The target is a bacterial 3-isopropylmalate dehydrogenase: MTKKIVILPGDGIGPEIVMQAVMVLHEIGDKFNHGFIISEQLIGDVSLETVGCSLPDKTIEKCKESDAVLLGAVGGDPNVNKWKDHPEGDRPEKGLLKIRKELNLYSNLRPAILYPQLKDASPLKSEIIGNNLDVMIVRELISGIYFGKKNRTVNEADDEESFATDELFYSKKEIRRILKNGFEIAQKRNKNVVVVDKANVLETSKLWREVTAEVAKDFPDVTYSHMYVDNAAMQLVVNPKQFDVIVTTNMFGDILSDEASMITGSIGMLPSASLGDTKLGLYEPSHGSAPDIAGKDIANPIATILSVAMMFRYSFDLEKEARAIENAVGKVLEEGYRTKDIYTDGDTLVGTAKMGELICERIENNE

The starting design is a minibinder of 66 residues: MGWIMFFNSKKYYEYIRKYKRRRLRELEKEVKEARESGSPEYEKILERLQRHKRRLARLIEIERSQ

Folding the sequences together gives this model.
């Protein structure tokens, strides 16, 4: 088969980690006889420097025409407010928010995976976390409180009466599409969904529960339950292994996915996907652009490489290829190779390019 | 017949070619060692070398067609 892929190397370590993901694409195409048409496009700080905006119309157009998008990282030096005087208030991060909205990518998949070879990276006691963890957080990405109406009101007569409001809005349509996606993902996993909300106080959460009951009828093989977000946050610490798939709102998912990633202790290992109504997806590592180490062959390329595995699984429906990438990563870790971020005394320290090369060799040699 | 990998930038072709040439030198050594030792893996290693040669030639052809 032949697929069109847009790559968005972006900022900081983005170009060097995307190069390793391209090498993995090459090795998979060689091994499984797949073809790729790959178009590099601009996003983020580099795009602002080059063409004056964080997300050019050309980039949007190419992404809409593609089968999948692979992003490296977005964000310039956090110590420099480089774009504070931009005439339209553009900033590198706005480009990422905009592409998600333009492609209608409402479902954000955040796996929280603890690898057996890295079990000691977890801050949790071994009797809680064990030798592994595999939780999938499905976060609604383009609606909810982050995208509702915002208001600031100054009371000129009495400043103590000045106030602000933030609208939390979800329609049944928005809730249904994220829930359907979450249940579909659970069918490919352990067939259990926990829908996280705050239904004791929020009308939107009550609506989430109503729509969950409707959607669940189409998935009789999937068990589900509801959990208040405050309990879910605690349960991720005391009993994370109970979870297969968590489906939740934009803000709750934002917070819970960060908590879950820290429980694994290996953020440089964690991929992500953003999905919508079609097979088109946006795939990116969960970590940022790390400008302080850019160009030094230090960055861990594995999260980006595993994002390519997600691309094969979710956009291309090519499970064998996704597993080949994942197995190669596991093999390299088993053999003791580590980038600096996951290194412990006794391991073999390698750089960005060498890690990518080792993974490619295990893809080639794995029968 | 048609393994295809197209890029809109020459840096990806250059990176892949550099890697492939290094990999081919390693495989040529493996073929020589397998032949000299009488390894039962000789034909498999030789087939792998020839496949990599075909892929590199194809990549060069694709780049030139742009």
């Amino acid at each position: 088969m032949t697929k069109k892929i847009v790559i968005l190397p972006g900022d900081g370590i983005g170009p060097e980690i995307v190069m390793q993901a391209v090498m993995v694409l090459h090795e998979i195409g060689d091994k499984f006889n797949h073809g790729f048409i790959i178009s590099e496009q601009l996003i983020g700080d580099v795009s602002l420097e080059t063409v004056g905006c964080s997300l050019p119309d050309k980039t949007i157009e190419k992404c809409k025409e593609s089968d999948a998008v692979l992003l490296g990282a977005v964000g310039g030096d956090p110590n420099v407010n480089k774009w504070k005087d931009h005439p339209e208030g553009d900033r590198p991060e706005k480009g990422l928010l905009k592409i998600r909205k333009e492609l209608n990518l409402y479902s954000n998949l955040r796996p929280a995976i603890l690898y057996p070879q890295l079990k000691d990276a977890s801050p949790l006691k071994s009797e809680i976390i064990g030798n592994n963890l595999d939780v999938m957080i499905v976060r609604e990405l383009i609606s909810g409180i982050y995208f509702g109406k915002k208001n600031r009101t100054v009371n000129e007569a009495d400043d103590e009466e000045s106030f602000a409001t933030d609208e939390l809005f979800y329609s049944k349509k928005e809730i249904r599409r994220i829930l359907k996606n979450g249940f579909e993902i659970a069918q490919k996993r352990n067939k259990n969904v926990v829908v996280v909300d705050k239904a004791n106080v929020l009308e939107t959460s009550k609506l989430w529960r109503e729509v969950t009951a409707e959607v669940a009828k189409d998935f009789p093989d999937v068990t589900y339950s509801h959990m208040y977000v405050d309990n879910a946050a605690m349960q991720l610490v005391v009993n994370p292994k109970q979870f297969d798939v968590i489906v939740t709102t934009n803000m709750f998912g934002d917070i819970l996915s960060d908590e879950a990633s820290m429980i694994t202790g290996s953020i440089g290992m964690l991929p992500s996907a953003s999905l919508g109504d079609t097979k088109l997806g946006l795939y990116e590592p969960s970590h940022g652009s790390a400008p302080d180490i850019a160009g030094k062959d230090i960055a861990n390329p594995i999260a980006t490489i595993l994002s390519v595995a997600m691309m094969f699984r979710y956009s291309f429906d090519l499970e064998k290829e996704a597993r080949a990438i994942e197995n190669a990563v596991g093999k390299v870790l088993e053999e003791g190779y580590r980038t600096k971020d996951i290194y412990t005394d006794g391991d073999t320290l390698v750089g960005t390019a060498k890690m990518g090369e080792l993974i490619c060799e295990r893809i080639e040699n794995n029968e | 017949m048609g393994w295809i990998m197209f890029f809109n930038s020459k840096k990806y072709y250059e990176y892949i070619r550099k890697y492939k040439r290094r990999r081919l030198r390693e495989l040529e050594k493996e073929v020589k060692e397998a032949r000299e030792s009488g390894s039962p893996e000789y034909e498999k290693i030789l087939e792998r070398l020839q496949r990599h040669k075909r892929r590199l030639a194809r990549l060069i052809e694709i780049e030139r067609s742009q």

The site combines a strand edge with a neighboring helical surface. The binder's strand pairs with the backbone of target Phe36 and Ile38. Its first helix lies over target Met19, Val22, Met23 and His26, and basic side chains from both its helices meet target Asp30, Glu40, Glu357 and Glu364. All structures and outcomes here are computed, and none has been tested in the laboratory.

Changing binder lysine 44 to methionine leaves predicted binding about the same. The lysine, in the second helix, only grazes target Glu367, and methionine makes no lasting contact. Substitutions that tie or lose are not carried forward, so the starting design remains the best design so far.

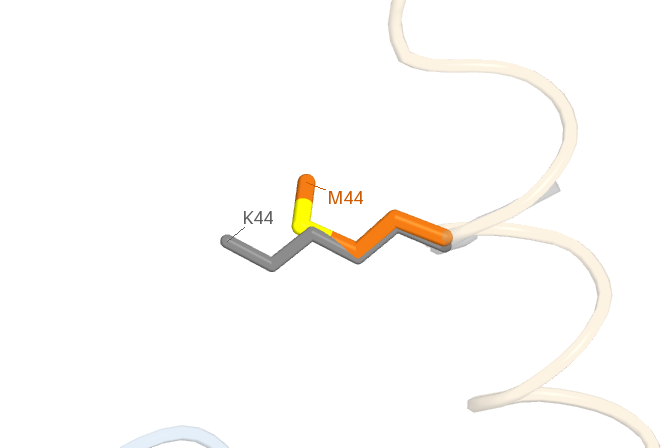
Lysine 44 to methionine, with the old side chain in gray overlaid on the new in orange; target residues, blue when shown, are too distant to appear. Dashes in these pictures mark polar contacts in a single prediction; the text follows the consensus of the predictions, so the two can differ.

With serine 9 to tyrosine, in the loop after the binder's strand, the design ranks about level. Serine hardly reaches target Glu40, whereas tyrosine rests against Ser39 and Glu40 and hydrogen bonds to the latter's backbone. The strand also rearranges, with binder Trp3 gaining a backbone hydrogen bond and Ile4 losing one, to no net advantage.

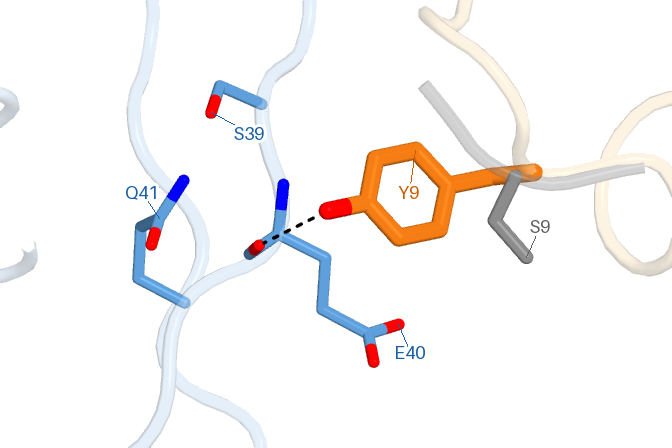
Serine 9 to tyrosine, beside target Ser39, Glu40 and Gln41.

Histidine 52 to asparagine, in the binder's second helix, has little effect on predicted binding. Asparagine gives up the ring's packing against target Glu364 but retains a hydrogen bond to it, and binder Arg48 gains contact with target Asn365. The ring appears dispensable.

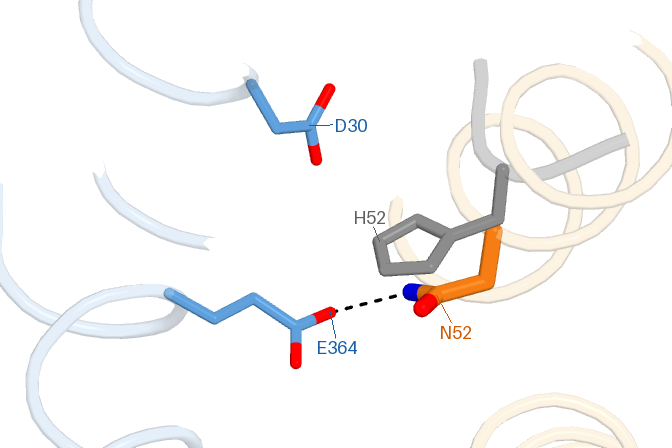
Histidine 52 to asparagine, with target Asp30 and Glu364.

In the binder's strand, tryptophan 3 to histidine ranks about the same. Tryptophan lies against target His26; histidine hydrogen bonds to that residue and to the backbone of Gly29 and His34. Elsewhere, binder Arg55 loses its salt bridge to target Asp30, so gains and losses may cancel.

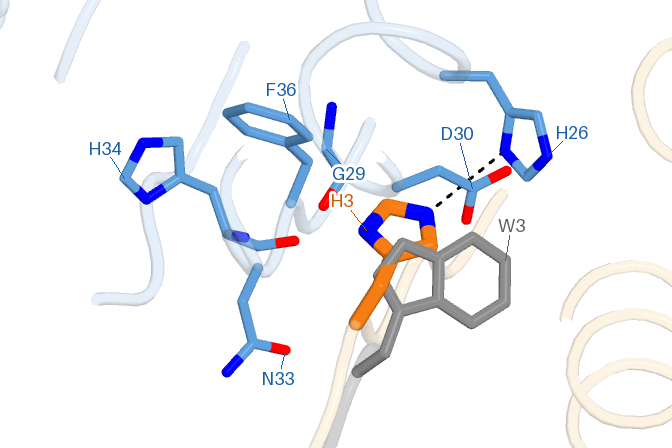
Tryptophan 3 to histidine, among target His26, Gly29, Asp30 and His34.

The substitution of isoleucine 4 to valine makes no appreciable difference to the ranking. Either residue joins the binder's strand to target Phe36 through a backbone hydrogen bond, and both have the β-branched shape that suits a strand.

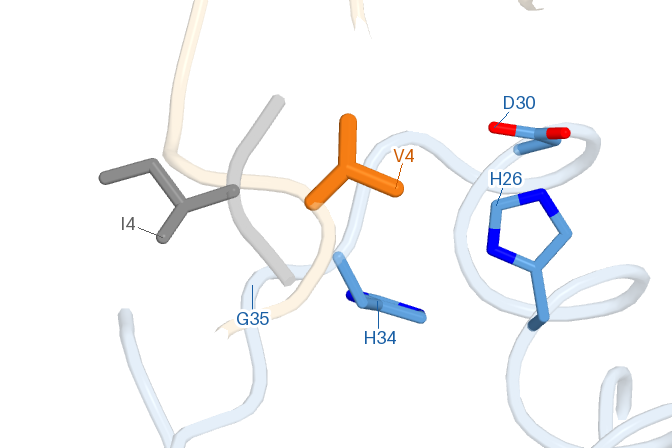
Isoleucine 4 to valine, near target His26, Asp30, His34 and Gly35.

Lysine 20 to phenylalanine, in the binder's first helix, is predicted to weaken binding greatly. Lysine lays its chain against target His26 and pairs its charge with Asp30. A rigid, uncharged ring cannot form that salt bridge, which may explain the loss, although the variant cannot be placed reliably enough to read its contacts.

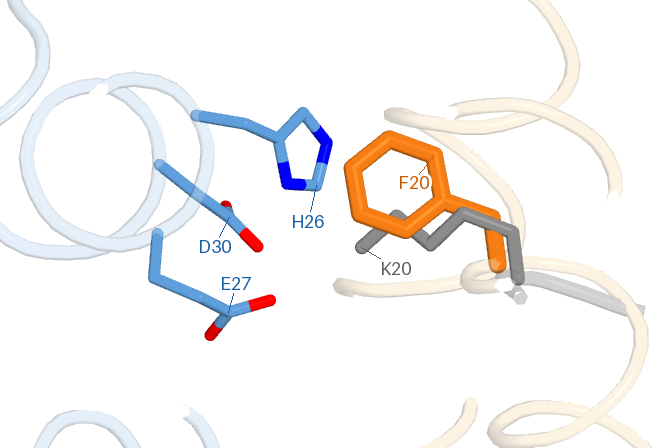
Lysine 20 to phenylalanine, overlaid on the earlier pose beside target His26, Glu27 and Asp30.

The design carrying methionine 5 to asparagine ranks alongside the starting design. From the binder's strand, methionine contacts target Leu25 and His26, while asparagine only brushes Phe36 and Ile37. The binder shifts and loses backbone hydrogen bonds to target Ile38, but new packing by its Trp3 and Tyr19 may compensate.

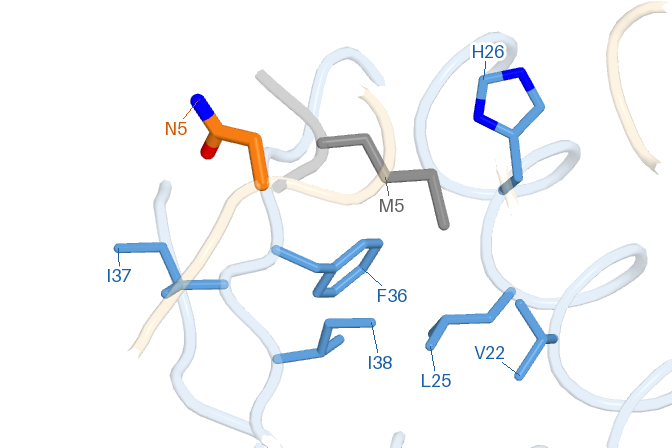
Methionine 5 to asparagine, with target Leu25, His26, Phe36, Ile37 and Ile38.

For tyrosine 15 to arginine, in the binder's first helix, predicted binding is stronger. Both side chains lie against target Met19 and Met23, but arginine exchanges a hydrogen bond to Gln20 for packing and a salt bridge with Glu357. Its long chain and charged tip seem well matched to a nonpolar patch with an acidic rim.

The strand pairing also changes: binder Trp3 bonds to the backbone of target His34, and binder Ile4 releases target Phe36. The same changes accompany tyrosine at position 9 without benefit, making the arginine's own contacts the likelier cause. This becomes the best design so far, and Arg15 is carried forward.

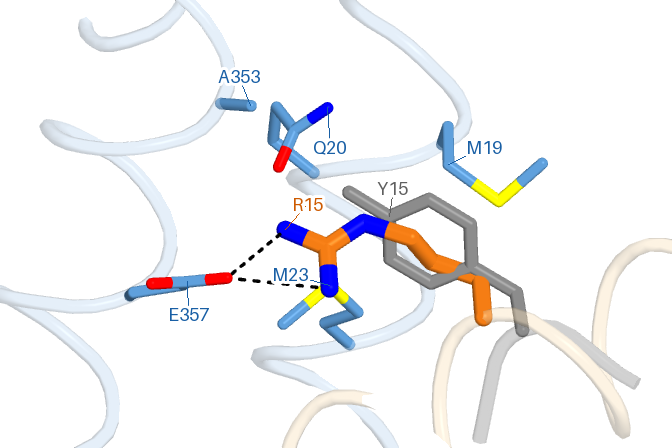
Tyrosine 15 to arginine, with target Met19, Gln20, Met23 and Glu357.

On this background, methionine 5 to lysine leaves the ranking essentially unchanged. Binder position 5 now pairs with target Phe36 and Ile38 through its backbone, which lysine does as readily as methionine.

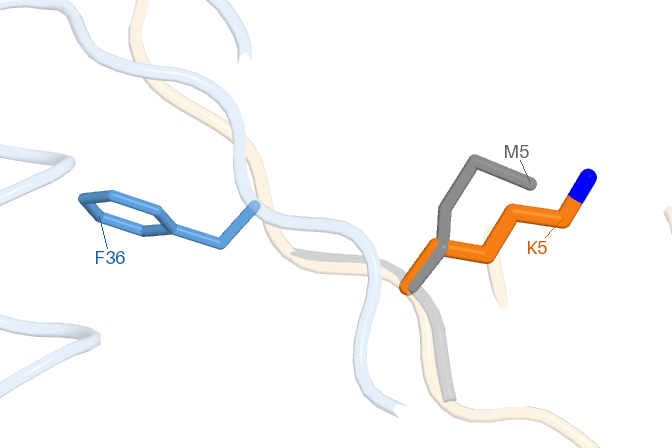
Methionine 5 to lysine, next to target Phe36.

Changing lysine 11 to threonine, early in the binder's first helix, makes the design rank far worse. Lysine contacts target Met19 and forms a salt bridge with Glu40; the short, neutral threonine scarcely reaches Met19 and loses the bridge. Binder Tyr12 also loses its packing and hydrogen bond with Glu40, suggesting that the lysine helps hold a small network together.

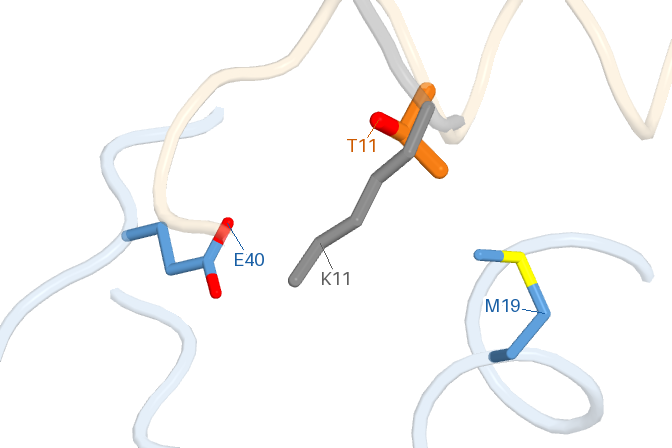
Lysine 11 to threonine, with target Met19 and Glu40.

Phenylalanine 7 to glutamate, just past the binder's strand, is predicted to strengthen binding. Glutamate preserves the packing against target Ile37 and the backbone pairing with Ile38, and adds a salt bridge to Lys62. The benefit plausibly comes from gaining a charge partner while keeping the local contacts. More distant changes may contribute, including a hydrogen bond from binder Lys20 to target His26 and a salt bridge from binder Arg55 to target Glu367. Glu7 joins Arg15 in the best design so far.

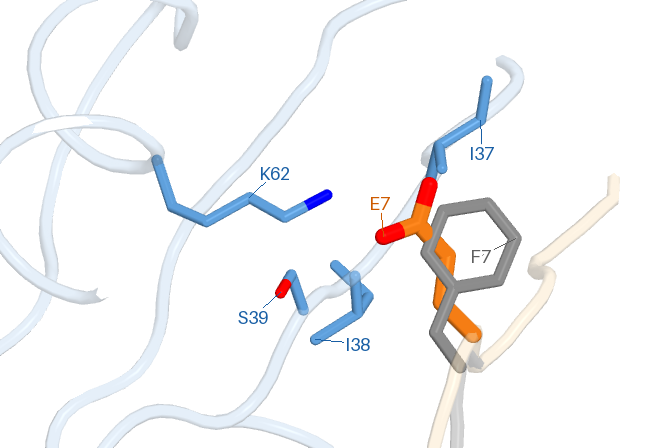
Phenylalanine 7 to glutamate, with target Ile37, Ile38, Ser39 and Lys62.

After leucine 24 to isoleucine, in the binder's first helix, predicted binding is much the same. Neither isomer stays in contact with the target. The two distant bonds just described disappear, which suggests that they matter little to the advantage of Glu7.

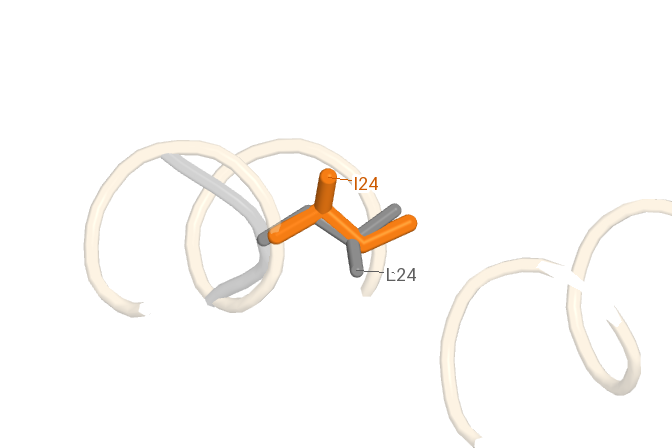
Leucine 24 to isoleucine, with no target residue near enough to show.

Tryptophan 3 to tyrosine ranks about even with the best design so far. Both aromatic residues rest on target Thr2 and Gly35 and pair the binder's backbone with His34 and Phe36. Tyrosine loses contact with target Ile37 and adds a hydrogen bond to Thr2, apparently an even exchange.

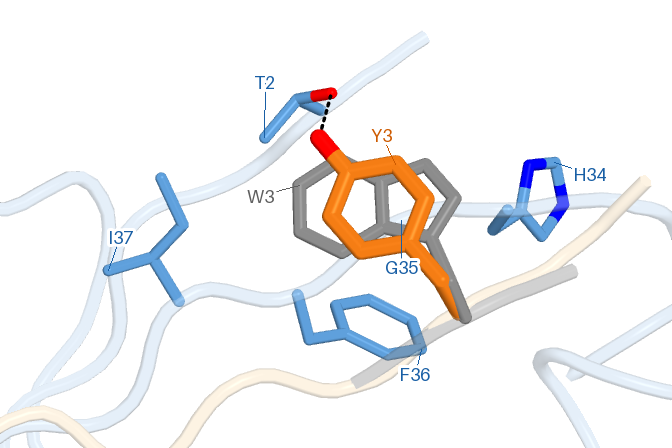
Tryptophan 3 to tyrosine, with target Thr2 and His34 through Ile37.

The substitution of methionine 5 to arginine is predicted to leave binding about where it is. The binder keeps its backbone bonds to target Phe36 and Ile38 and its packing against Ile37. As with asparagine and lysine, the identity of this side chain seems to count for little.

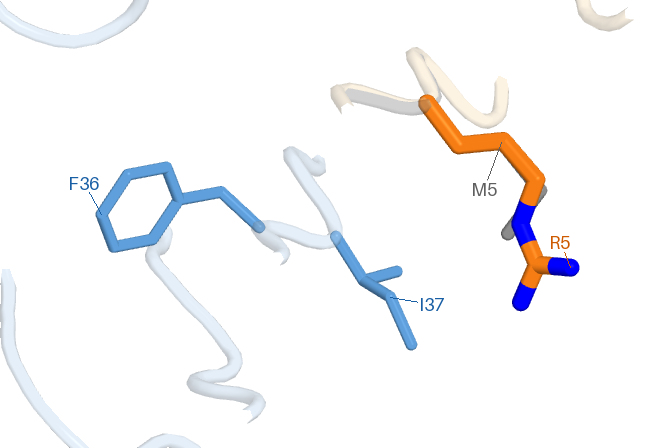
Methionine 5 to arginine, beside target Phe36 and Ile37.

With glycine 2 to tyrosine, just before the binder's strand, predicted binding is weaker. Glycine only skims the target around Gly29 and Asp30, whereas tyrosine presses against both and against His26, to which it hydrogen bonds. Binder Lys20 loses its own hydrogen bond to His26, and binder Arg51 and Arg55 switch their salt bridges from target Glu367 to Asp30. The ring may disturb an already occupied area, or the loop may need glycine's flexibility; the contacts do not settle the cause. Glycine is retained.

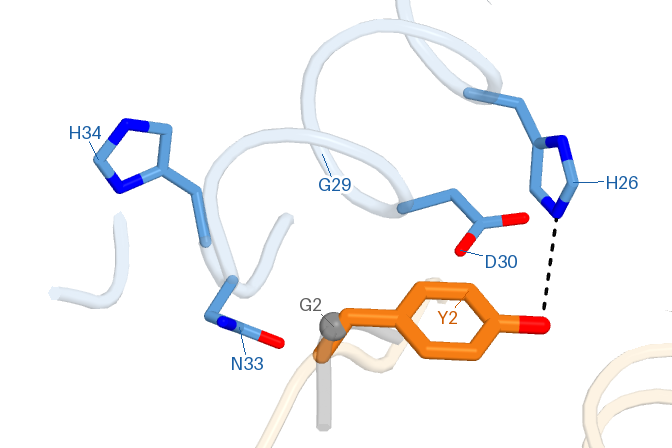
Glycine 2 to tyrosine, with target His26, Gly29, Asp30, Asn33 and His34.

The best design overall combines tyrosine 15 to arginine with phenylalanine 7 to glutamate, has a confidently modelled interface, and ranks far better than the start: MGWIMFENSKKYYERIRKYKRRRLRELEKEVKEARESGSPEYEKILERLQRHKRRLARLIEIERSQ

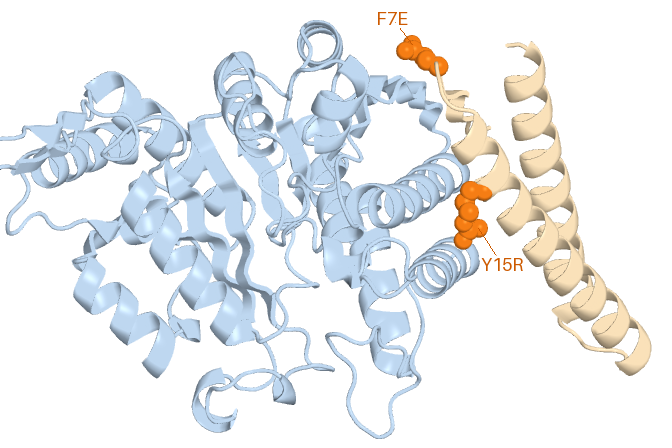
The final complex, with the target in pale blue, the binder in pale orange, and binder Glu7 and Arg15 as orange spheres.

Against this target, the predictions favor long, charged side chains that both pack and reach an opposite charge. In the binder's first helix, Lys11 spans target Met19 and Glu40, Arg15 crosses target Met19 and Met23 to Glu357, and Lys20 lies along target His26 toward Glu27 and Asp30. Near target Lys62 the preferred charge reverses, favoring glutamate at binder position 7. Binder Phe6, Tyr12 and Tyr19 supply aromatic packing, although no substitution tests them.

The binder's strand engages target His34, Phe36 and Ile38 through its backbone and tolerates the side chains tried at positions 3, 4 and 5. Nothing is gained from the substitutions at binder positions 9, 24, 44 and 52. The changes to avoid are a short neutral residue in place of Lys11, a nonpolar ring in place of Lys20 and, less severely, a bulky ring in place of Gly2, even though that ring adds contacts.